Biochemist: How does the starting design, a 77-residue minibinder, sit on its target, a HEPN domain-containing protein from Parabacteroides?

Target: MIDDELRFNIVNYRLFSARNSLGEVLSLSRDQYFNAAISRMYYACFHAASALLINAGIEARTHTGVRQMLGKDFVQTGILSRDMSKFYTNLYSKRQSSDYDDFFDYTSEDIDELYPQAVAFIDAIEKIIKG

Starting binder: SLAEQDRRYEALLDRVVEEVRRRLPDAGIADEFLEAIVNDVIDGHAGLIGREPDDSNEALFRRLARDAERRVRELLR

A model of the two together, with the target as the first chain:
Amino acid sequence: MIDDELRFNIVNYRLFSARNSLGEVLSLSRDQYFNAAISRMYYACFHAASALLINAGIEARTHTGVRQMLGKDFVQTGILSRDMSKFYTNLYSKRQSSDYDDFFDYTSEDIDELYPQAVAFIDAIEKIIKG
Amino acid sequence: SLAEQDRRYEALLDRVVEEVRRRLPDAGIADEFLEAIVNDVIDGHAGLIGREPDDSNEALFRRLARDAERRVRELLR
Repeated sequence: MIDDELRFNIVNYRLFSARNSLGEVLSLSRDQYFNAAISRMYYACFHAASALLINAGIEARTHTGVRQMLGKDFVQTGILSRDMSKFYTNLYSKRQSSDYDDFFDYTSEDIDELYPQAVAFIDAIEKIIKG
Repeated sequence: SLAEQDRRYEALLDRVVEEVRRRLPDAGIADEFLEAIVNDVIDGHAGLIGREPDDSNEALFRRLARDAERRVRELLR
């Protein structure tokens, strides 16, 4: 168990990382690096979700662990909406870490559809942490 | 399997954390904060290579350790 000051610093670091990654999404999309933009969007949301878990004292060290605990402790409890859960799970699936079947090319339309949802997801998490 | 992917990720995370601590034995950074930095560094590289980092890739490991060390030095400066 970590003390409140350390928890606060780690949470803020994670939220800062989330906003930095989110800020890169539009730049990458503008330069037509759509798959990279999807990846950065996912990592932005992952870092925000990690901040939420750390803020609540919930330990998860892996991408799968964060997704599972977010669902268990925030979605099933109604703290995060089912729509945000669907969005995060969809984005998790679009991110590929190592798979030869991962030759799918995303488009600017994919980014335009997902980006506002990523902003809303991170905004909701910040509100929960600040509340 | 997802369980195997998580095991490999945790092993890589632990390995990079240990290496950064070895390079910076006197750094005044909490282990939990160091893990957060290393986590961020690993995830950045995962997006670039299009696959999950493999703990057997020595070149990737050394790049991750260097990048994590650099971020710790910048944080403490």

Structural biologist: It binds through two helices in the model. On the first, Asp6, Tyr9 and Glu10 meet the target's Thr62 to Thr64, while Asp14 forms a salt bridge with target Arg61. On the second, Glu35 pairs with that same arginine, and Phe33, Ala36, Ile37 and Asp40 surround target Tyr13. Further along, binder Asn39 meets target Arg14, and binder Asp43 rests on target Tyr43. All structures and effects here come from comparing computed interfaces, not from measurement.

Biochemist: The first trial mutates the binder with F33E/R51K. What happens?

Structural biologist: The pair is expected to reduce affinity relative to the parent sequence, meaning the best design so far. Phe33 lies against target Ile10 and Tyr13, while Arg51 only grazes target Ser98 and Asp99. The variant cannot be placed reliably, though a charge would plausibly suit the hydrophobic patch under Phe33 poorly.

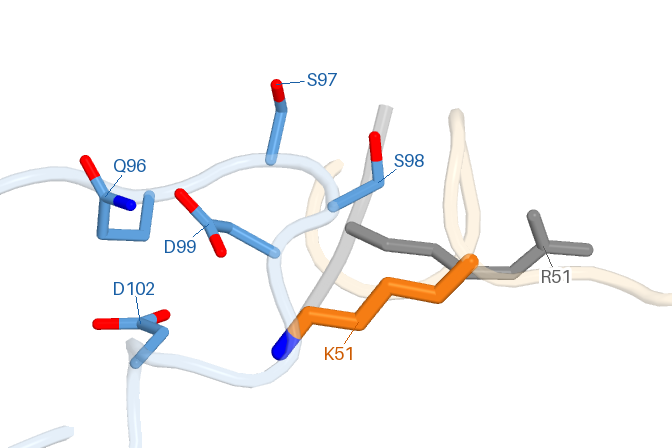
R51K, with the variant overlaid on the earlier pose, shows the old side chain in gray, the new in orange, and target residues including Ser98 and Asp99 in blue. Throughout, dashed lines are the polar contacts of just the one model drawn; the text follows the consensus of the predictions, so the two can differ.

Biochemist: What about E52D?

Structural biologist: Predicted affinity is essentially unchanged, so the parent sequence stays. Neither acid makes a steady target contact from this loop position.

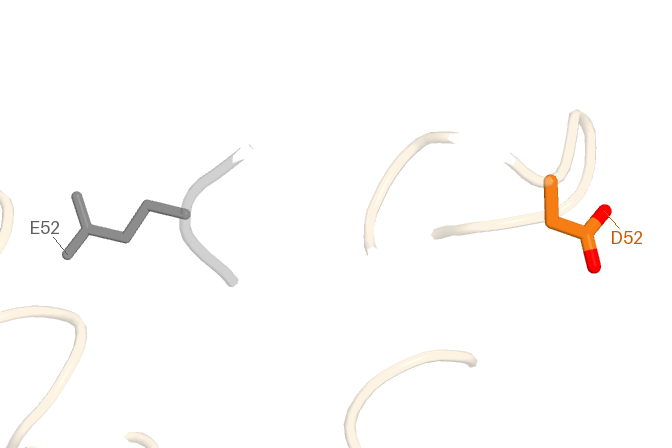
E52D is shown with the old binder overlaid on the new pose and no target residue close enough to draw.

Biochemist: And D43S/G44H?

Structural biologist: This is expected to enhance affinity, and both mutations are carried forward. Ser43 rests on target Tyr43 as the aspartate does. Gly44 brushes target Arg40, and His44 brushes target Glu24 as well. Such similar contacts do not explain the gain.

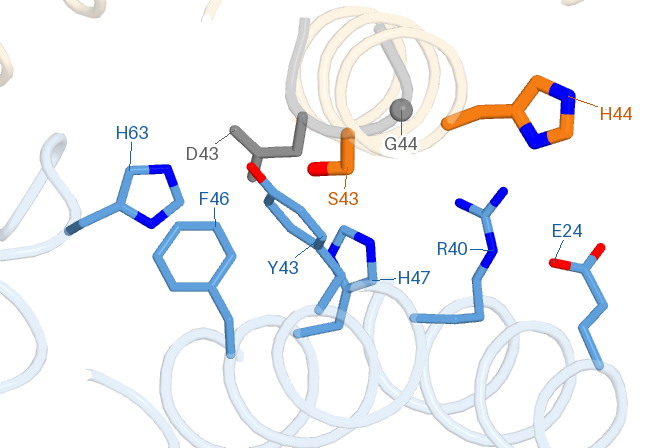
D43S/G44H is shown with target Glu24, Arg40, Tyr43 and His47.

Biochemist: What does A36S/S43R do?

Structural biologist: It is expected to reduce affinity greatly. In the parent sequence, Ala36 sits against target Tyr13 and Ser43 against target Tyr43, but the variant has no dependable pose. Arginine may be too bulky, or serine too polar a replacement for alanine.

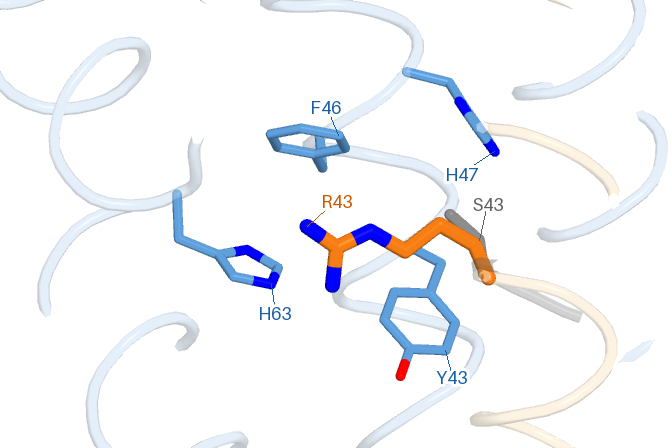
S43R is shown with target Tyr43, Phe46, His47 and His63.

Biochemist: How does Q5R/S43V fare?

Structural biologist: Again, a large reduction in affinity is expected. Gln5 leans on target Tyr100 and Ser43 on target Tyr43, and where their replacements would sit is uncertain. Binder position 43 may prefer a small polar side chain, although neither valine nor arginine is tested alone.

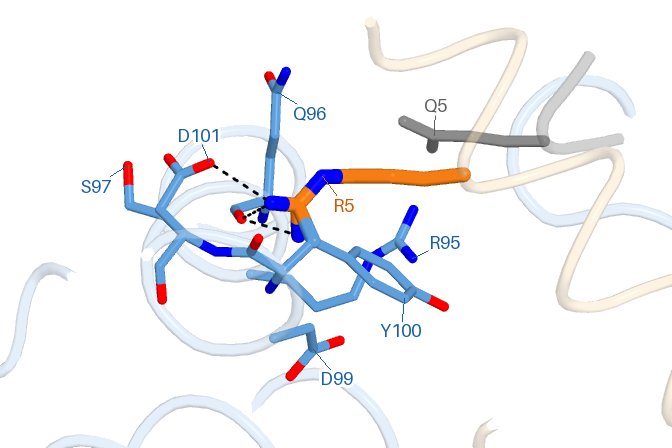
Q5R appears with target Arg95, Gln96 and Tyr100.

Biochemist: What about F33Y alone?

Structural biologist: Expected affinity stays about level, and Phe33 is retained. Either ring lies against target Leu6, Ile10 and Tyr13, so the added hydroxyl seems tolerated without contributing much.

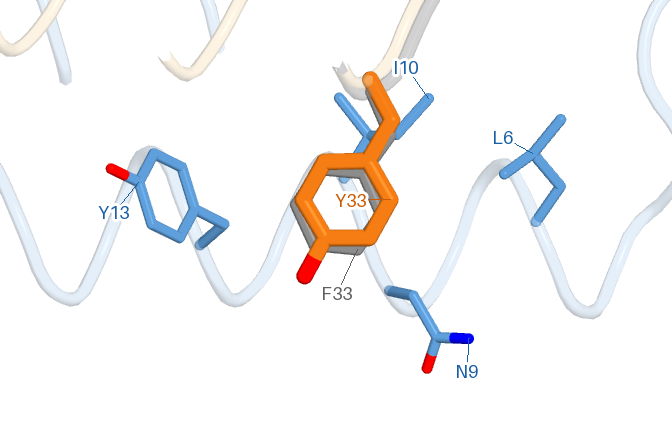
F33Y is shown with target Leu6, Asn9, Ile10 and Tyr13.

Biochemist: And F33L/E35D?

Structural biologist: That trial is expected to reduce affinity. Leu33 keeps target Ile10 but gives up Leu6 and Tyr13, while Asp35 preserves the salt bridge to target Arg61. Elsewhere, binder Leu13 gains contact with that arginine and binder Tyr9 leaves target Thr62. Leucine may cover the hydrophobic patch less well than a ring.

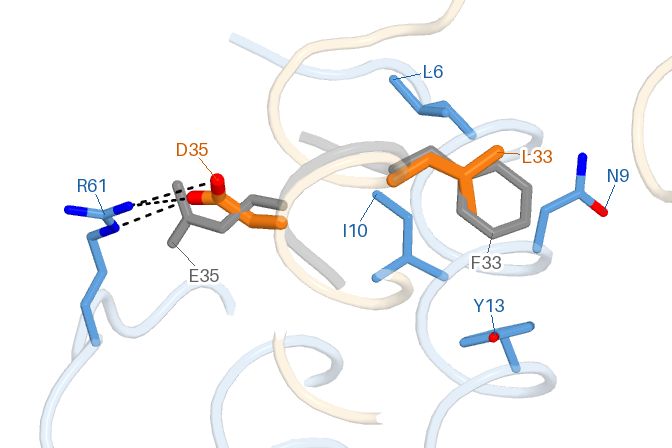
F33L/E35D appears with target Leu6, Ile10, Tyr13 and Arg61.

Biochemist: What comes of Y9T/D14E?

Structural biologist: Reduced affinity is expected. Tyr9 lies along target Thr62 and His63, whereas the shorter Thr9 holds no steady contact. Glu14 still pairs with target Arg61, which makes the missing ring the likelier cause. Binder Asp40 also gains a hydrogen bond to target His47, while binder Gln5 leaves target Tyr100.

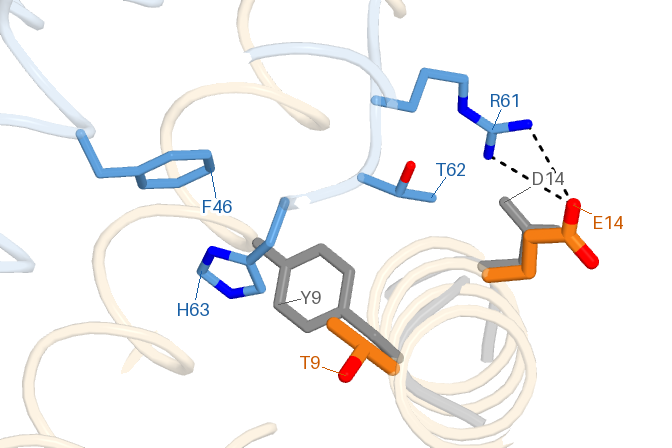
Y9T/D14E is shown with target Phe46, Arg61, Thr62 and His63.

Biochemist: And E32V/G50R?

Structural biologist: Together they are expected to reduce affinity sharply. Glu32 touches target Ile2, while Val32 meets target Ile10 instead. Gly50 skims target Ser98 and Asp99, and Arg50 likewise only skims that region. Losing glycine's flexibility could strain the loop, but the contacts leave so large a drop unexplained.

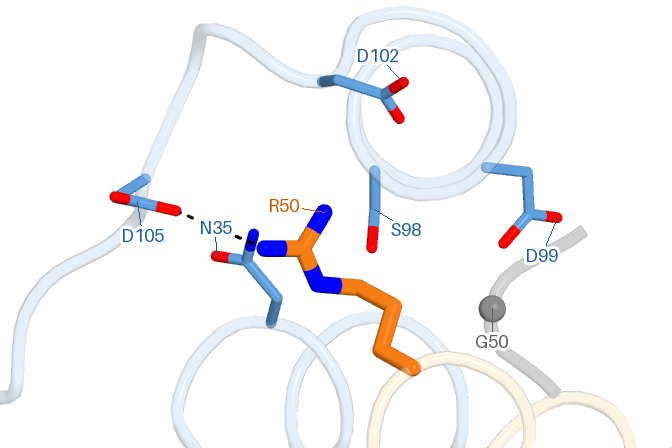
G50R appears with target Asn35, Ser98, Asp99 and Asp102.

Biochemist: How about L13W/E52L?

Structural biologist: These mutations are expected to reduce affinity. Trp13 presses on target Arg61, which leucine hardly reaches, and binder position 52 stays marginal. Binder Gly50 gains a backbone hydrogen bond to target Asp99, but Glu35 loses its bridge to target Arg61, and packing on target Thr62 and Thr64 thins. The bulky indole may disturb that neighborhood.

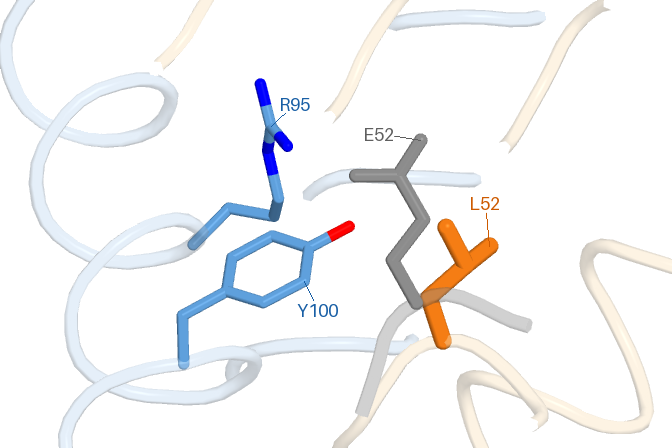
E52L is shown with target Arg95 and Tyr100.

Biochemist: What does N39S do?

Structural biologist: It is expected to enhance affinity, and it joins the parent sequence. Asn39 by now only rests against target Arg14, whereas Ser39 hydrogen-bonds to it. Binder Phe33 also gains target Asn9, and binder Glu52 settles against target His63. The smaller side chain may let the binder seat more snugly.

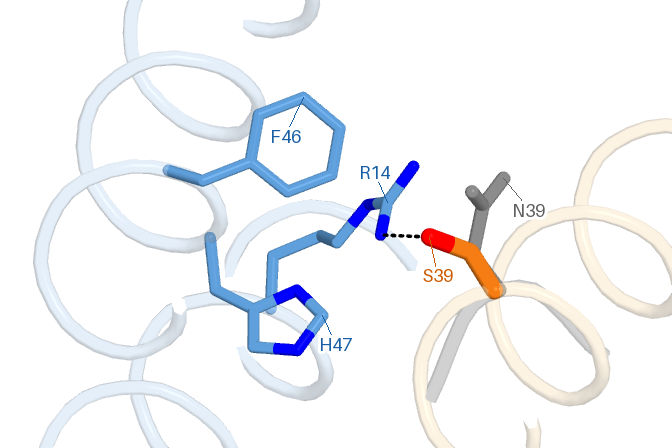
N39S appears with target Arg14, Phe46 and His47.

Biochemist: And D14P?

Structural biologist: Proline here is expected to reduce affinity. The salt bridge from Asp14 to target Arg61 disappears, and binder Asp6 shifts from target Thr62 toward His63 and Arg95. Proline also tends to disrupt helices, so both charge and shape may matter.

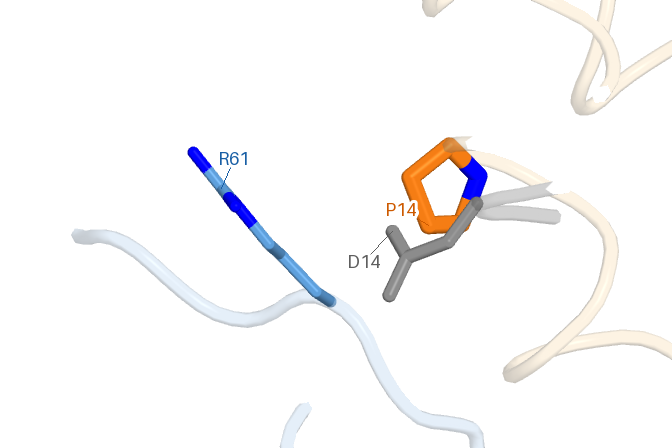
D14P is shown with target Arg61.

Biochemist: What about Y9H?

Structural biologist: The expectation is reduced affinity. Tyr9 sits firmly on target Thr62 and His63, while His9 merely brushes target Arg61 and His63. Hydrogen bonds from binder Gln5 to target Gln96 and binder Asp6 to target Thr62 also go, despite some new contacts elsewhere. A smaller, more polar ring apparently fills this site less well.

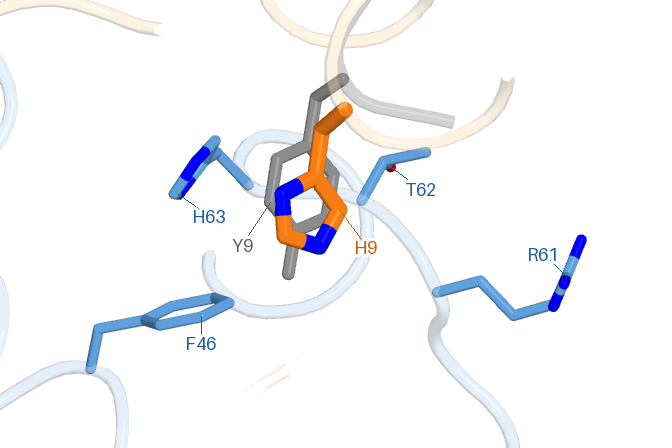
Y9H appears with target Phe46, Arg61, Thr62 and His63.

Biochemist: How does E35R/E52T turn out?

Structural biologist: It is expected to reduce affinity. Arg35 puts a positive charge beside target Arg61 in place of a salt bridge. Glu52 now hydrogen-bonds to target Tyr43 and His63 in the parent sequence, and Thr52 holds neither. Either change could account for the loss.

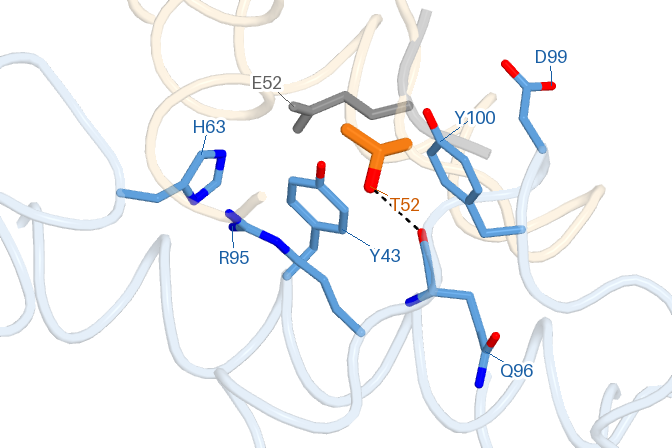
E52T is shown with target Tyr43, His63 and Arg95.

Biochemist: And D6E/Y9M?

Structural biologist: This pair is expected to reduce affinity markedly. Asp6 hydrogen-bonds to target Thr62 and Thr64. The longer Glu6 keeps much of that network and adds the target's His63 backbone, but loses the bond to the Thr64 side chain. Met9 only grazes the loop region that tyrosine covers, and binder Leu2 leaves target Tyr92, suggesting a poorer fit along the first helix.

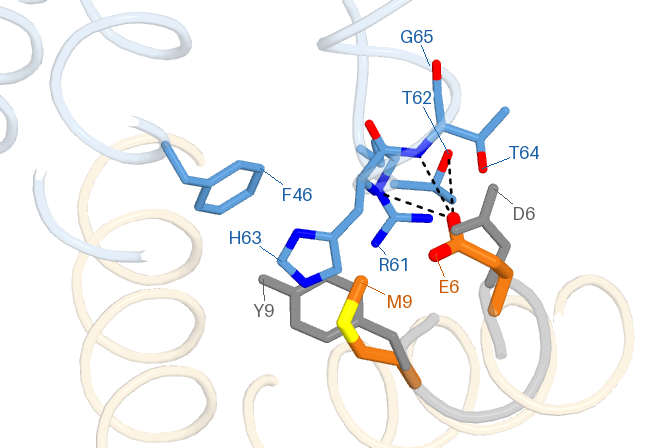
D6E/Y9M appears with target Arg61, Thr62, His63 and Thr64.

Biochemist: What happens with E10Y/E52K?

Structural biologist: A steep reduction in affinity is expected. Tyr10 touches target Arg61 and Thr62 but cannot replace glutamate's salt bridge to the arginine. Lys52 loses the hydrogen bonds to target Tyr43 and His63. Both acids plausibly matter, though their effects are not separated.

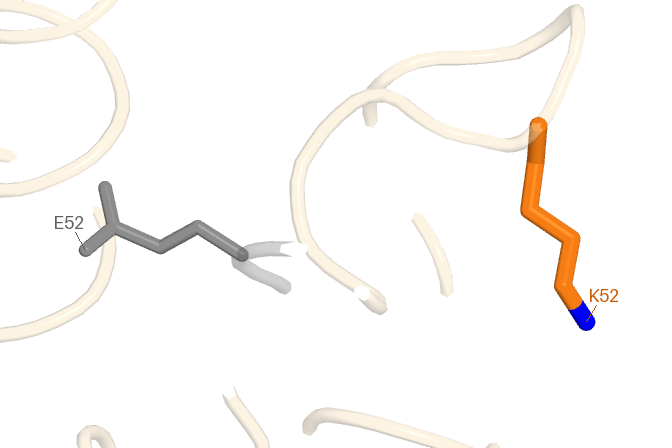
E52K is shown with the old binder overlaid on the new pose and no target residue near enough to draw.

Biochemist: And E32Q/F33L?

Structural biologist: That is expected to reduce affinity. Gln32 trades target Ile2 for Ile10, while Leu33 keeps target Ile10 and Tyr13 but loses Leu6 and Asn9. Binder Glu52 also loses its hydrogen bonds. Leucine again covers less of the patch, though again it comes with another mutation.

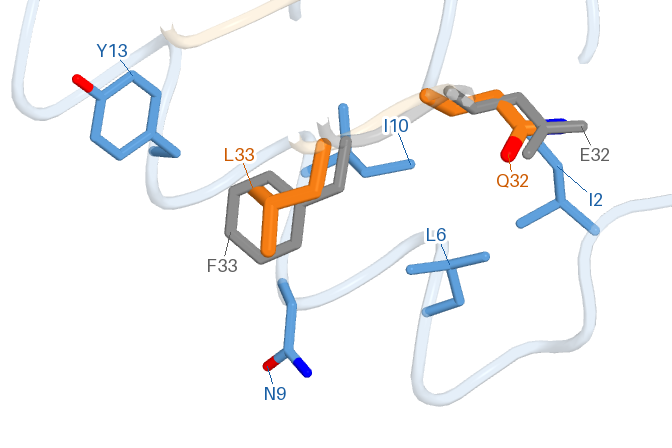
E32Q/F33L appears with target Ile2, Leu6, Asn9, Ile10 and Tyr13.

Biochemist: What about Q5E/A11R?

Structural biologist: The pair is expected to enhance affinity, and both enter the parent sequence. Gln5 hydrogen-bonds to target Gln96. Glu5 keeps that bond and adds a hydrogen bond to target Tyr92, contact with target His63 and a salt bridge to target Arg95. Neither Ala11 nor Arg11 steadily touches the target, so the new acid is the likelier contributor, though it is not tested alone.

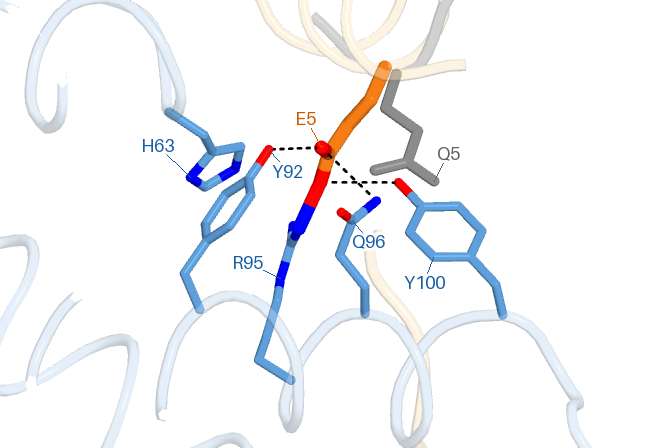
Q5E is shown with target His63, Tyr92, Arg95 and Gln96.

Biochemist: And D6H/R8W?

Structural biologist: They are expected to reduce affinity greatly. His6 scarcely reaches target Thr64, abandoning aspartate's hydrogen bonds to target Thr62 and Thr64. Binder position 8 has no steady contact either way, and binder Ser43 loses a hydrogen bond to target His47. The missing Asp6 network is the most plausible cause.

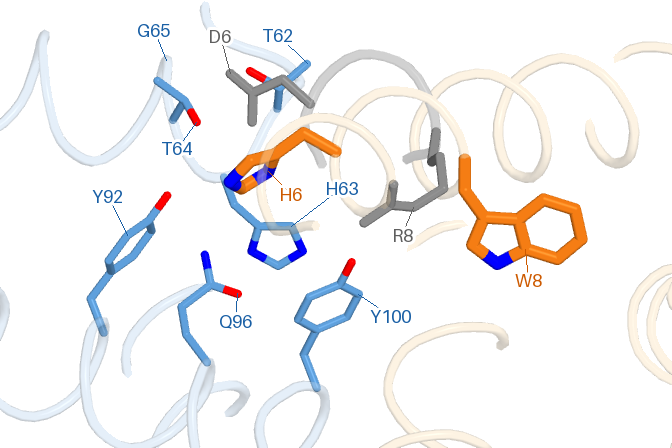
D6H/R8W appears with target Thr62, His63, Thr64 and Tyr92.

Biochemist: Which design comes out best overall?

Structural biologist: The one carrying Q5E/A11R/N39S/D43S/G44H. These mutations together are expected to enhance affinity greatly over the start, and the interface is confidently predicted.

Final binder: SLAEEDRRYERLLDRVVEEVRRRLPDAGIADEFLEAIVSDVISHHAGLIGREPDDSNEALFRRLARDAERRVRELLR

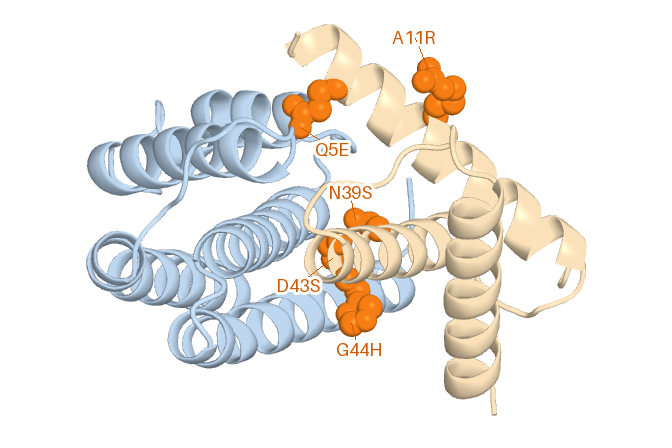
The whole final complex shows the target in pale blue, the binder in pale orange, and side chains that differ from the start as orange spheres.

Biochemist: So what does this target want from a binder?

Structural biologist: The predictions favor acids facing its arginines: binder Glu10, Asp14 and Glu35 around target Arg61, and binder Glu5 and Glu52 at target Arg95. They also favor the short Asp6 for hydrogen bonding to target Thr62 and Thr64, with Tyr9 covering target Phe46, Thr62 and His63.

On the binder's second helix, they favor phenylalanine or tyrosine at position 33 against target Leu6, Ile10 and Tyr13, with Ala36, Ile37 and Asp40 around that same target tyrosine. Small hydroxyl side chains suit binder positions 39 and 43, which bond to target Arg14 and His47.

They disfavor positive charges in place of the interface acids, smaller or nonaromatic replacements for the rings, proline at position 14, and probably extra bulk at 6 or 43. Many of these preferences rest on paired mutations, so they remain inferences.